# Side-chain swaps in a minibinder against a DUF2846 protein

Target, a DUF2846 domain-containing protein from Idiomarina seosinensis: MNKLWFSSAPIILFLSSCAFTPATPTIETTYDPYLETEMITAGPFDISYALSWDVNKGTSDGDSVYLIYFTRNGALDSQSTDWLYLENHELYFLIDNQSYHVGSGSHDGNVMTTSSGSPYALETLSYQVKPEFIRKLSQGKSISGRVGSTEFTMSSEQLSILEKFVSRHL

Starting minibinder, 82 residues: MRFEQIYEDFSDLVEKALSDPDISFREAISLLKKLDIVYALYLSVSDPDEKEELEEFYAEFRALIFEVFREYERRQRRRRRR

Modelled complex:
């Protein structure tokens, strides 16, 4: 007889409303006078509570580099101490049903401790890309990707920000 | 490559972050991104000696930036327990 805990409608509502809601991405420009480096970031592009990515342009002395950057905060997911991307951090995008292999990039990880004393994995993934690939992403109507084993889809709001980033800074 | 100036500049950034009682997780991530951008900007240098020096710089500052994350978590623990 499952009547008592199935009758707890408020608990079910919490679980239903816990649907992940991505933050509204922005374009932010910062200048670091010590490094004489301008950074322009489109994002964050949230995939989950624990995982997000962004697109970055760094410029110093007229030279520019472009990075796709993933941040995974293990404190915010159920596999908090697992290395999700250490063994596999290949990045693919599917742009209008065509697959593009970005590469394995660079993985960095560290075990951290929350304010309550619990350990968690912090992982960052960095992919240096050419500006023409960022342009290709911005021209897609349907974009999804896979980082390691994690699949994701770009929302129209996220794509719009990427289009603005390209229009203004590429 | 201006390693001495970049080394001093990153040291100043990390010291400032370590002493900032209100630094956020996003700001600490921003330090990692800055390091990765500087590394990428200077990796195009083809001199083998410069590349090796760049790798040592990267490794040192990666470790220092993780101390910023550890200090952030230590401050959060102190605030919760007080």
């Amino acid at each position: 007889m499952n009547k008592l805990w199935f009758s707890s409608a408020p608990i079910i509502l919490f679980l239903s409303s816990c649907a992940f809601t991505p933050a509204t991405p922005t374009i932010e420009t910062t200048y670091d006078p010590y490094l004489e480096t301008e950074m322009i970031t489109a994002g964050p592009f949230d995939i989950s509570y624990a995982l997000s990515w962004d697109v970055n342009k760094g410029t110093s002395d007229g030279d520019s580099v472009y990075l796709i950057y993933f941040t995974r905060n293990g404190a915010l997911d159920s596999q908090s101490t697992d290395w999700l991307y250490l063994e596999n951090h290949e990045l693919y995008f599917l742009i209008d049903n065509q697959s593009y292999h970005v590469g394995s990039g660079s993985h960095d990880g560290n075990v951290m401790t929350t304010s309550s004393g619990s350990p968690y994995a912090l992982e960052t993934l960095s992919y240096q890309v050419k500006p023409e690939f960022i342009r290709k992403l911005s021209q897609g109507k349907s974009i999804s990707g896979r980082v390691g084993s994690t699949e994701f889809t770009m929302s129209s709001e996220q794509l719009s920000i990427l289009e603005k980033f390209v229009s203004r800074h590429l | 490559m201006r390693f001495e100036q970049i080394y001093e500049d990153f040291s100043d950034l990390v010291e400032k972050a370590l002493s900032d009682p209100d630094i956020s997780f996003r700001e600490a991530i921003s330090l990692l991104k800055k390091l990765d951008i500087v590394y990428a900007l200077y990796l195009s240098v083809s001199d083998p000696d410069e590349k090796e020096e760049l790798e040592e710089f990267y490794a040192e500052f990666r470790a220092l930036i993780f101390e910023v994350f550890r200090e952030y978590e230590r401050r959060q623990r102190r605030r919760r327990r007080r």

The site lay mostly on the target's strands. Binder helix 1 met a target loop carrying Y34 and L35, helix 2 crossed target M39, V65, L67 and Y69, and helix 3 followed the target from D108 to S115. All structures and binding outcomes described here were computed, and none was measured in an experiment.

## Helix 3 along target D108 to S115

The first mutant carried R62L. Binder R62 had formed a salt bridge with target D108 and a hydrogen bond to target T124. Predicted affinity rose, and the mutant became the running best. The leucine kept only the packing against D108, which gained a hydrogen bond from binder Y58 but also had the like-charged binder D36 nearby. These contacts did not clearly explain the gain.

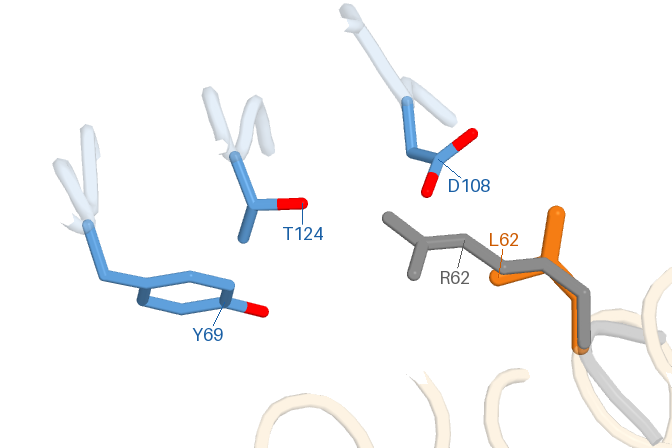
R62L beside target Y69, D108 and T124, with the old side chain in gray, the new one in orange and target residues in blue. Dashes in these pictures mark polar contacts in a single prediction; some don't hold up in repeat predictions, and the text doesn't count them.

R77A removed an arginine that had hydrogen-bonded to the backbone of target T114 and rested on target S115. Predicted affinity was essentially unchanged, and the swap was set aside. Alanine still touched S115, as did binder R80, so the lost bond probably contributed little.

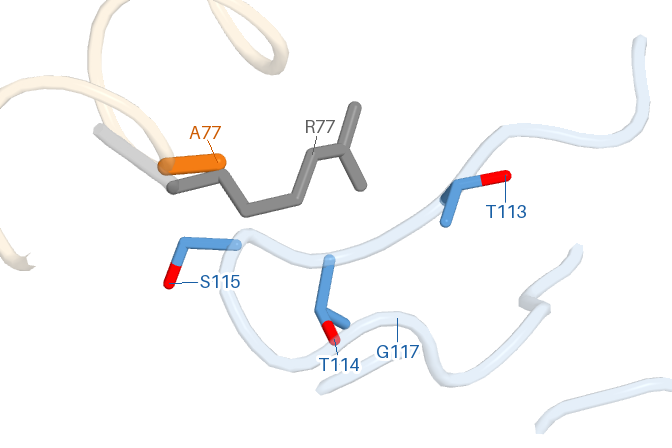
R77A with target T113, T114, S115 and G117.

## Helices 1 and 2 around target L35

I6W enlarged a binder residue that had only grazed target L35. The mutant was predicted to bind about as tightly as the running best and was not kept. Tryptophan also just brushed L35, its extra bulk finding no new partner.

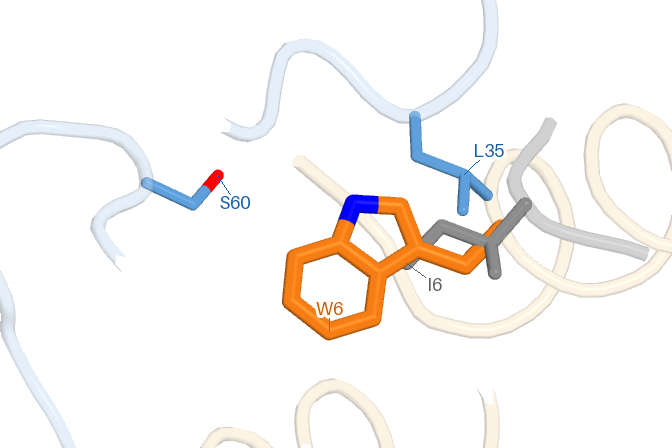
I6W with target L35 and S60.

The next mutant combined K34F with R77A. Binder K34 had made a salt bridge with target D32 and leaned on target L35, while R77 had contacted target T114 and S115. The pair was predicted to stabilize the complex, and both swaps were carried forward. F34 spread over target T30, D32, L35, T37 and M39, and A77 stayed on S115. Because R77A alone had been neutral, the gain most likely came from K34F, whose ring may have suited this partly nonpolar patch better than a charge did.

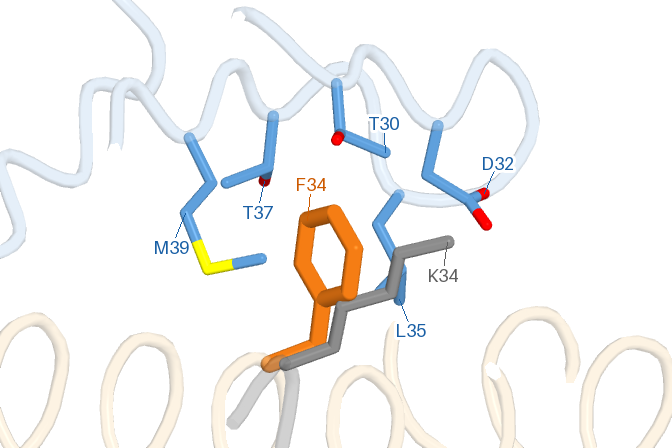
K34F with target T30, D32, L35, T37 and M39.

## Both ends of the target sheet

D9N, Y58K, F66Y and E73H were made together. Binder D9 had touched target Y34, Y58 had hydrogen-bonded to target D108, and F66 had lain against target G109 and N110. Binder E73 had packed against target T113, T114 and Y120, with hydrogen bonds to Y120 and the S115 backbone. This mutant was predicted to bind more tightly and became the running best.

N9 and Y66 now hydrogen-bonded to the backbones of target Y34 and G109, respectively, and Y66 also reached target M112. K58 formed a salt bridge with D108 and a hydrogen bond to target S106. H73 kept the glutamate's contacts except the bond to S115. The added polar pairing may have outweighed some packing lost elsewhere, although no single swap could be credited.

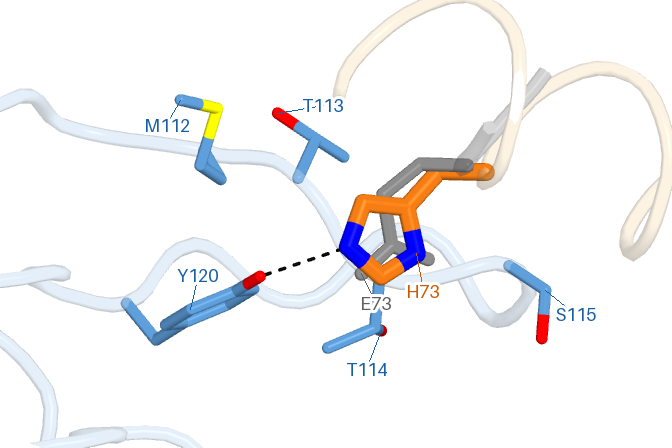
E73H with target M112, T113, T114, S115 and Y120.

F25V and L32W altered two binder residues in light contact with the target, F25 near N73, Y120 and L122, and L32 near Y69 and T124. Predicted affinity fell sharply, and the mutant was discarded. V25 met target L122, and W32 pressed against target D108, G109, L122 and T124. Meanwhile, the salt bridges from binder R26 to target E28 and from binder K58 to target D108 disappeared. The large indole may have shifted the helices, but its effect was not separated from that of F25V.

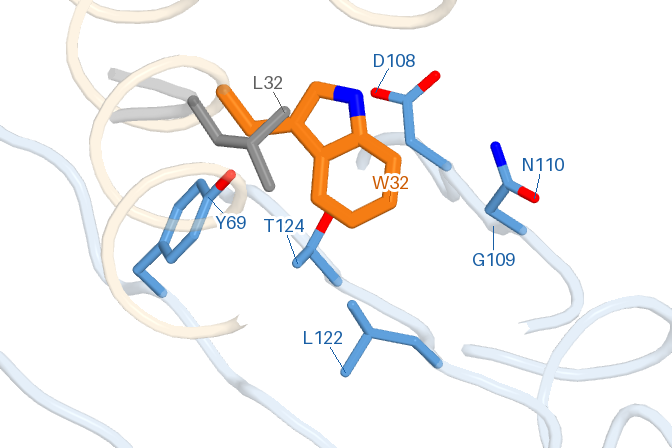
L32W with target Y69, D108, G109, N110, L122 and T124.

Another mutant brought together K16R, F25Y, F69I and Q76E. Binder K16 had lacked a stable contact, F25 had skimmed target N73, Y120 and L122, F69 had covered target M112 and L122, and Q76 had grazed target S115. Predicted affinity rose, and all four swaps entered the running best. R16 reached target Y34, Y25 hydrogen-bonded to target Y120, and E76 remained peripheral. I69 kept M112, while binder I29 took up contact with L122. The new contacts with the target tyrosines were plausible contributors, though neither was tested alone.

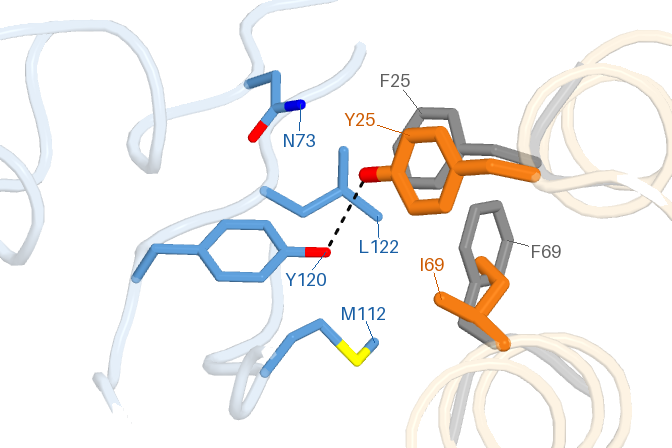
F69I and F25Y with target N73, M112, Y120 and L122.

## Helix 1 and the target Y34 loop

N9E, R16E, L32Q and E76Q were introduced as a group. Binder N9 had bonded to the backbone of target Y34 and packed against Y34 and L35, and R16 had also rested on Y34. Binder L32 had lightly touched target Y69, L122 and T124, and E76 had brushed target S115. The group was predicted to destabilize the complex severely and was dropped.

E9 lost the backbone bond and placed a negative charge near target D32, while E16 made no lasting contact. Q32 hydrogen-bonded to target Y69 and T124, and Q76 stayed marginal, but binder Y25 lost its bond to target Y120. Charge repulsion and a looser hold on Y34 were possible causes, as was the removal of a nonpolar side chain from binder position 32.

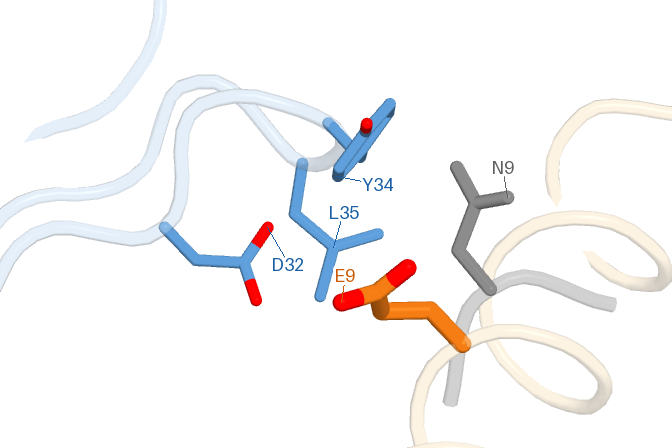
N9E with target D32, Y34 and L35.

I6L revisited the binder isoleucine at the edge of target L35. Predicted affinity held level, and the running best stood. Leucine made the same faint contact, which, together with I6W, suggested a tolerant position.

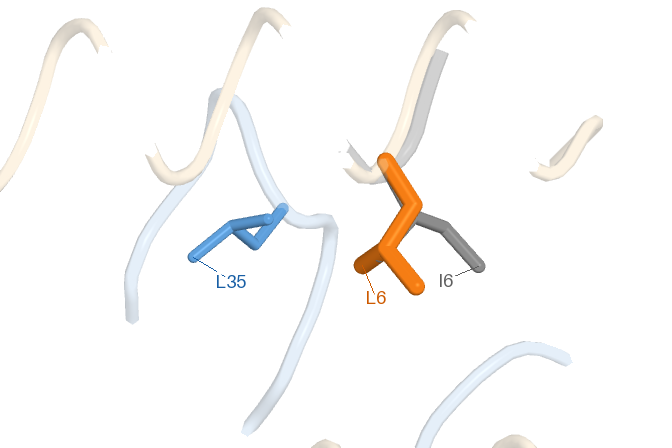
I6L with target L35.

## Helix 2 across the target strands

I37V was paired with R82Q. Binder I37 had sat against target M39, G58 and L67, whereas R82 had no persistent contact. The mutant was predicted to bind much as before and was not adopted. V37 retained only M39, and Q82 found no partner. Binder D36 exchanged its hydrogen bond to target S126 for packing against target Y69.

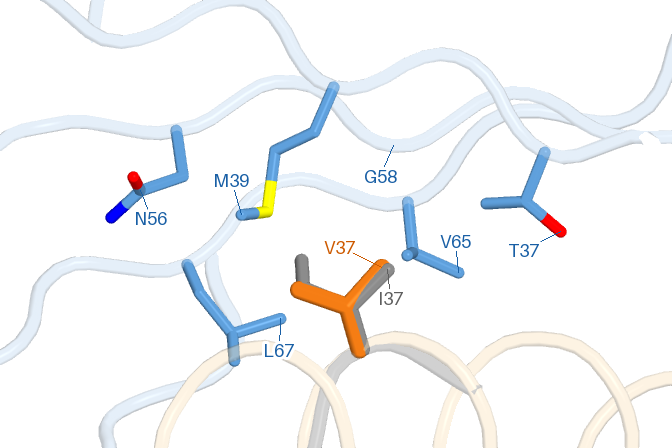
I37V, from the mutant with R82Q, beside target T37, M39, N56, G58, V65 and L67.

I37V was then made alone, shortening the same side chain over target M39, G58 and L67. Predicted affinity again barely moved, so isoleucine stayed. The same contacts changed, suggesting that the reach to G58 and L67 was dispensable or was offset by the shift at binder D36.

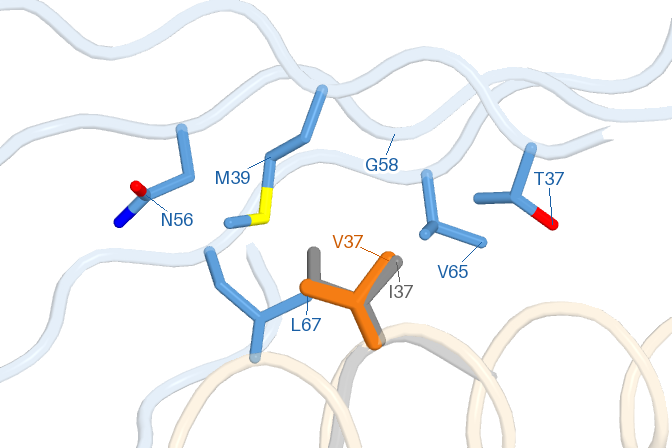
I37V alone, with target T37, M39, N56, G58, V65 and L67.

I37V was also combined with A63E, at a binder position with no regular target contact. The pair left the predicted stability of the complex about the same and was not retained. V37 behaved as before, and E63 only skimmed target N110, probably too lightly to matter.

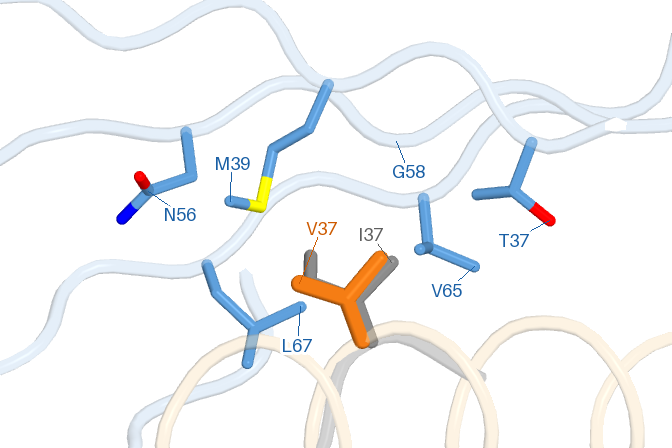
I37V, from the mutant with A63E, beside target T37, M39, N56, G58, V65 and L67.

I23L and V45N changed a binder loop residue that had no steady partner and a valine that had touched target D63. No appreciable change in affinity was predicted, and neither swap was kept. L23 remained out of contact, while N45 hydrogen-bonded to D63, perhaps merely replacing bonds to water.

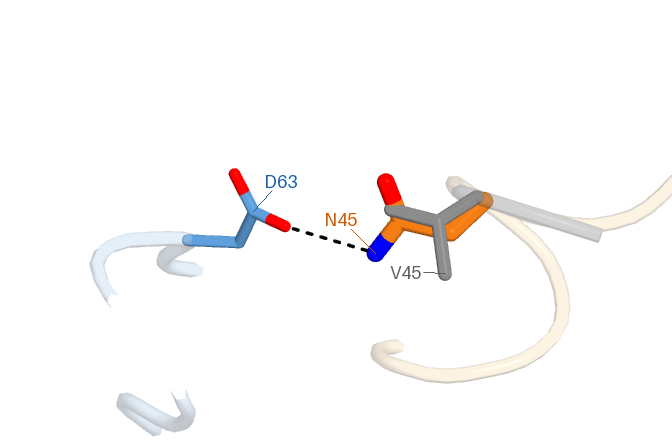
V45N with target D63.

D36E lengthened a binder acid that had hydrogen-bonded to target S126 close to target D108. The mutant was predicted to bind no more tightly or weakly and was passed over. Glutamate packed against S126 without the bond and stayed near D108, so any repulsion presumably persisted.

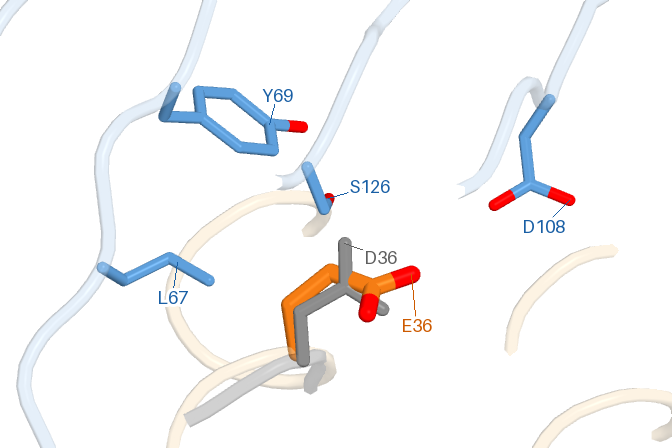
D36E with target L67, Y69, D108 and S126.

## Helix 3 and the flanking contacts

R80Q replaced a binder arginine that had hydrogen-bonded to target S115 and lain against S115 and S116. Predicted affinity was similar, leaving the running best in place. Glutamine kept the bond without the packing, which implied that the packing added little.

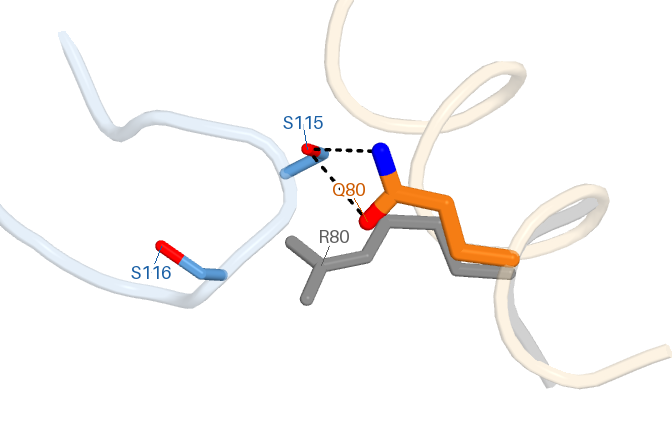
R80Q with target S115 and S116.

N9Q, V38A, K58R and Y66Q were applied together. Binder N9 had bonded to the backbone of target Y34, V38 had grazed target L35, and K58 had paired with target D108. Binder Y66 had bonded to the target G109 backbone and covered N110 and M112. This mutant was predicted to bind far more weakly and was rejected.

Q9 bonded to the backbones of both Y34 and L35, and R58 kept the salt bridge. Q66 still touched N110 and M112 but bonded to N110 in place of G109. Binder A38, F34 and M1 all lost touch with target L35. Poorer cover of that leucine or loss of the ring at binder position 66 could have been responsible, but the swaps were not separated.

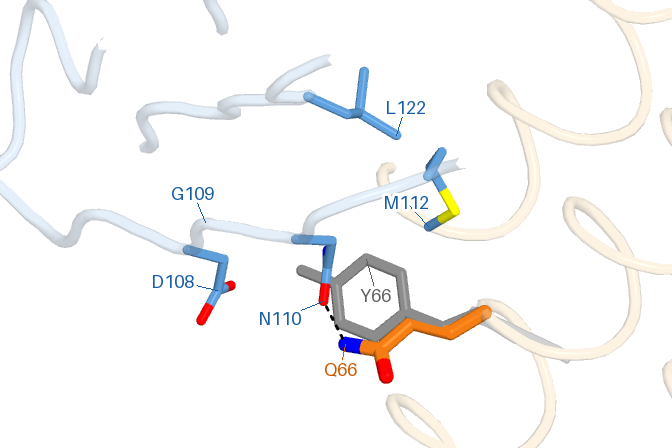
Y66Q with target D108, G109, N110, M112 and L122.

## The complex and the target's preferences

The best design overall carried D9N, K16R, F25Y, K34F, Y58K, R62L, F66Y, F69I, E73H, Q76E and R77A. It was predicted to bind far more tightly than the starting design, with a confidently modelled interface.

Final sequence: MRFEQIYENFSDLVERALSDPDISYREAISLLKFLDIVYALYLSVSDPDEKEELEEFKAEFLALIYEVIREYHRREARRRRR

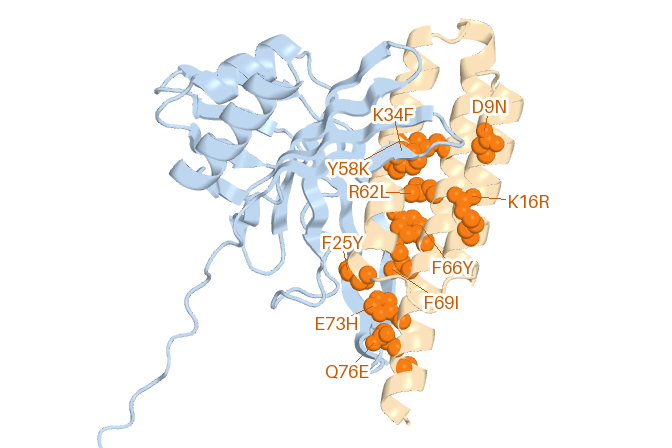
The whole final complex, with the target in pale blue, the binder in pale orange and side chains that differ from the start as orange spheres.

The predictions most directly favored leucine over arginine at binder position 62, beside target D108, and phenylalanine over lysine at 34, against target L35 and T37. With support only from grouped swaps, they favored binder N9 and R16 at target Y34, K58 opposite target D108, Y66 and I69 over target G109 to M112, and Y25 and H73 as hydrogen-bond partners for target Y120. Binder R26 and K33 supplied salt bridges to target E28 and D54, and I37, A40 and L41 gave nonpolar cover to the strands, although of these only position 37 was varied.

The tested swaps at binder positions 6, 23, 36, 37, 45, 63, 77, 80 and 82 made little predicted difference. The predictions argued against combinations that replaced binder L32 with a bulky or polar residue, put glutamate at positions 9 and 16 near the target's D32 and Y34, or removed the ring at 66 while uncovering target L35.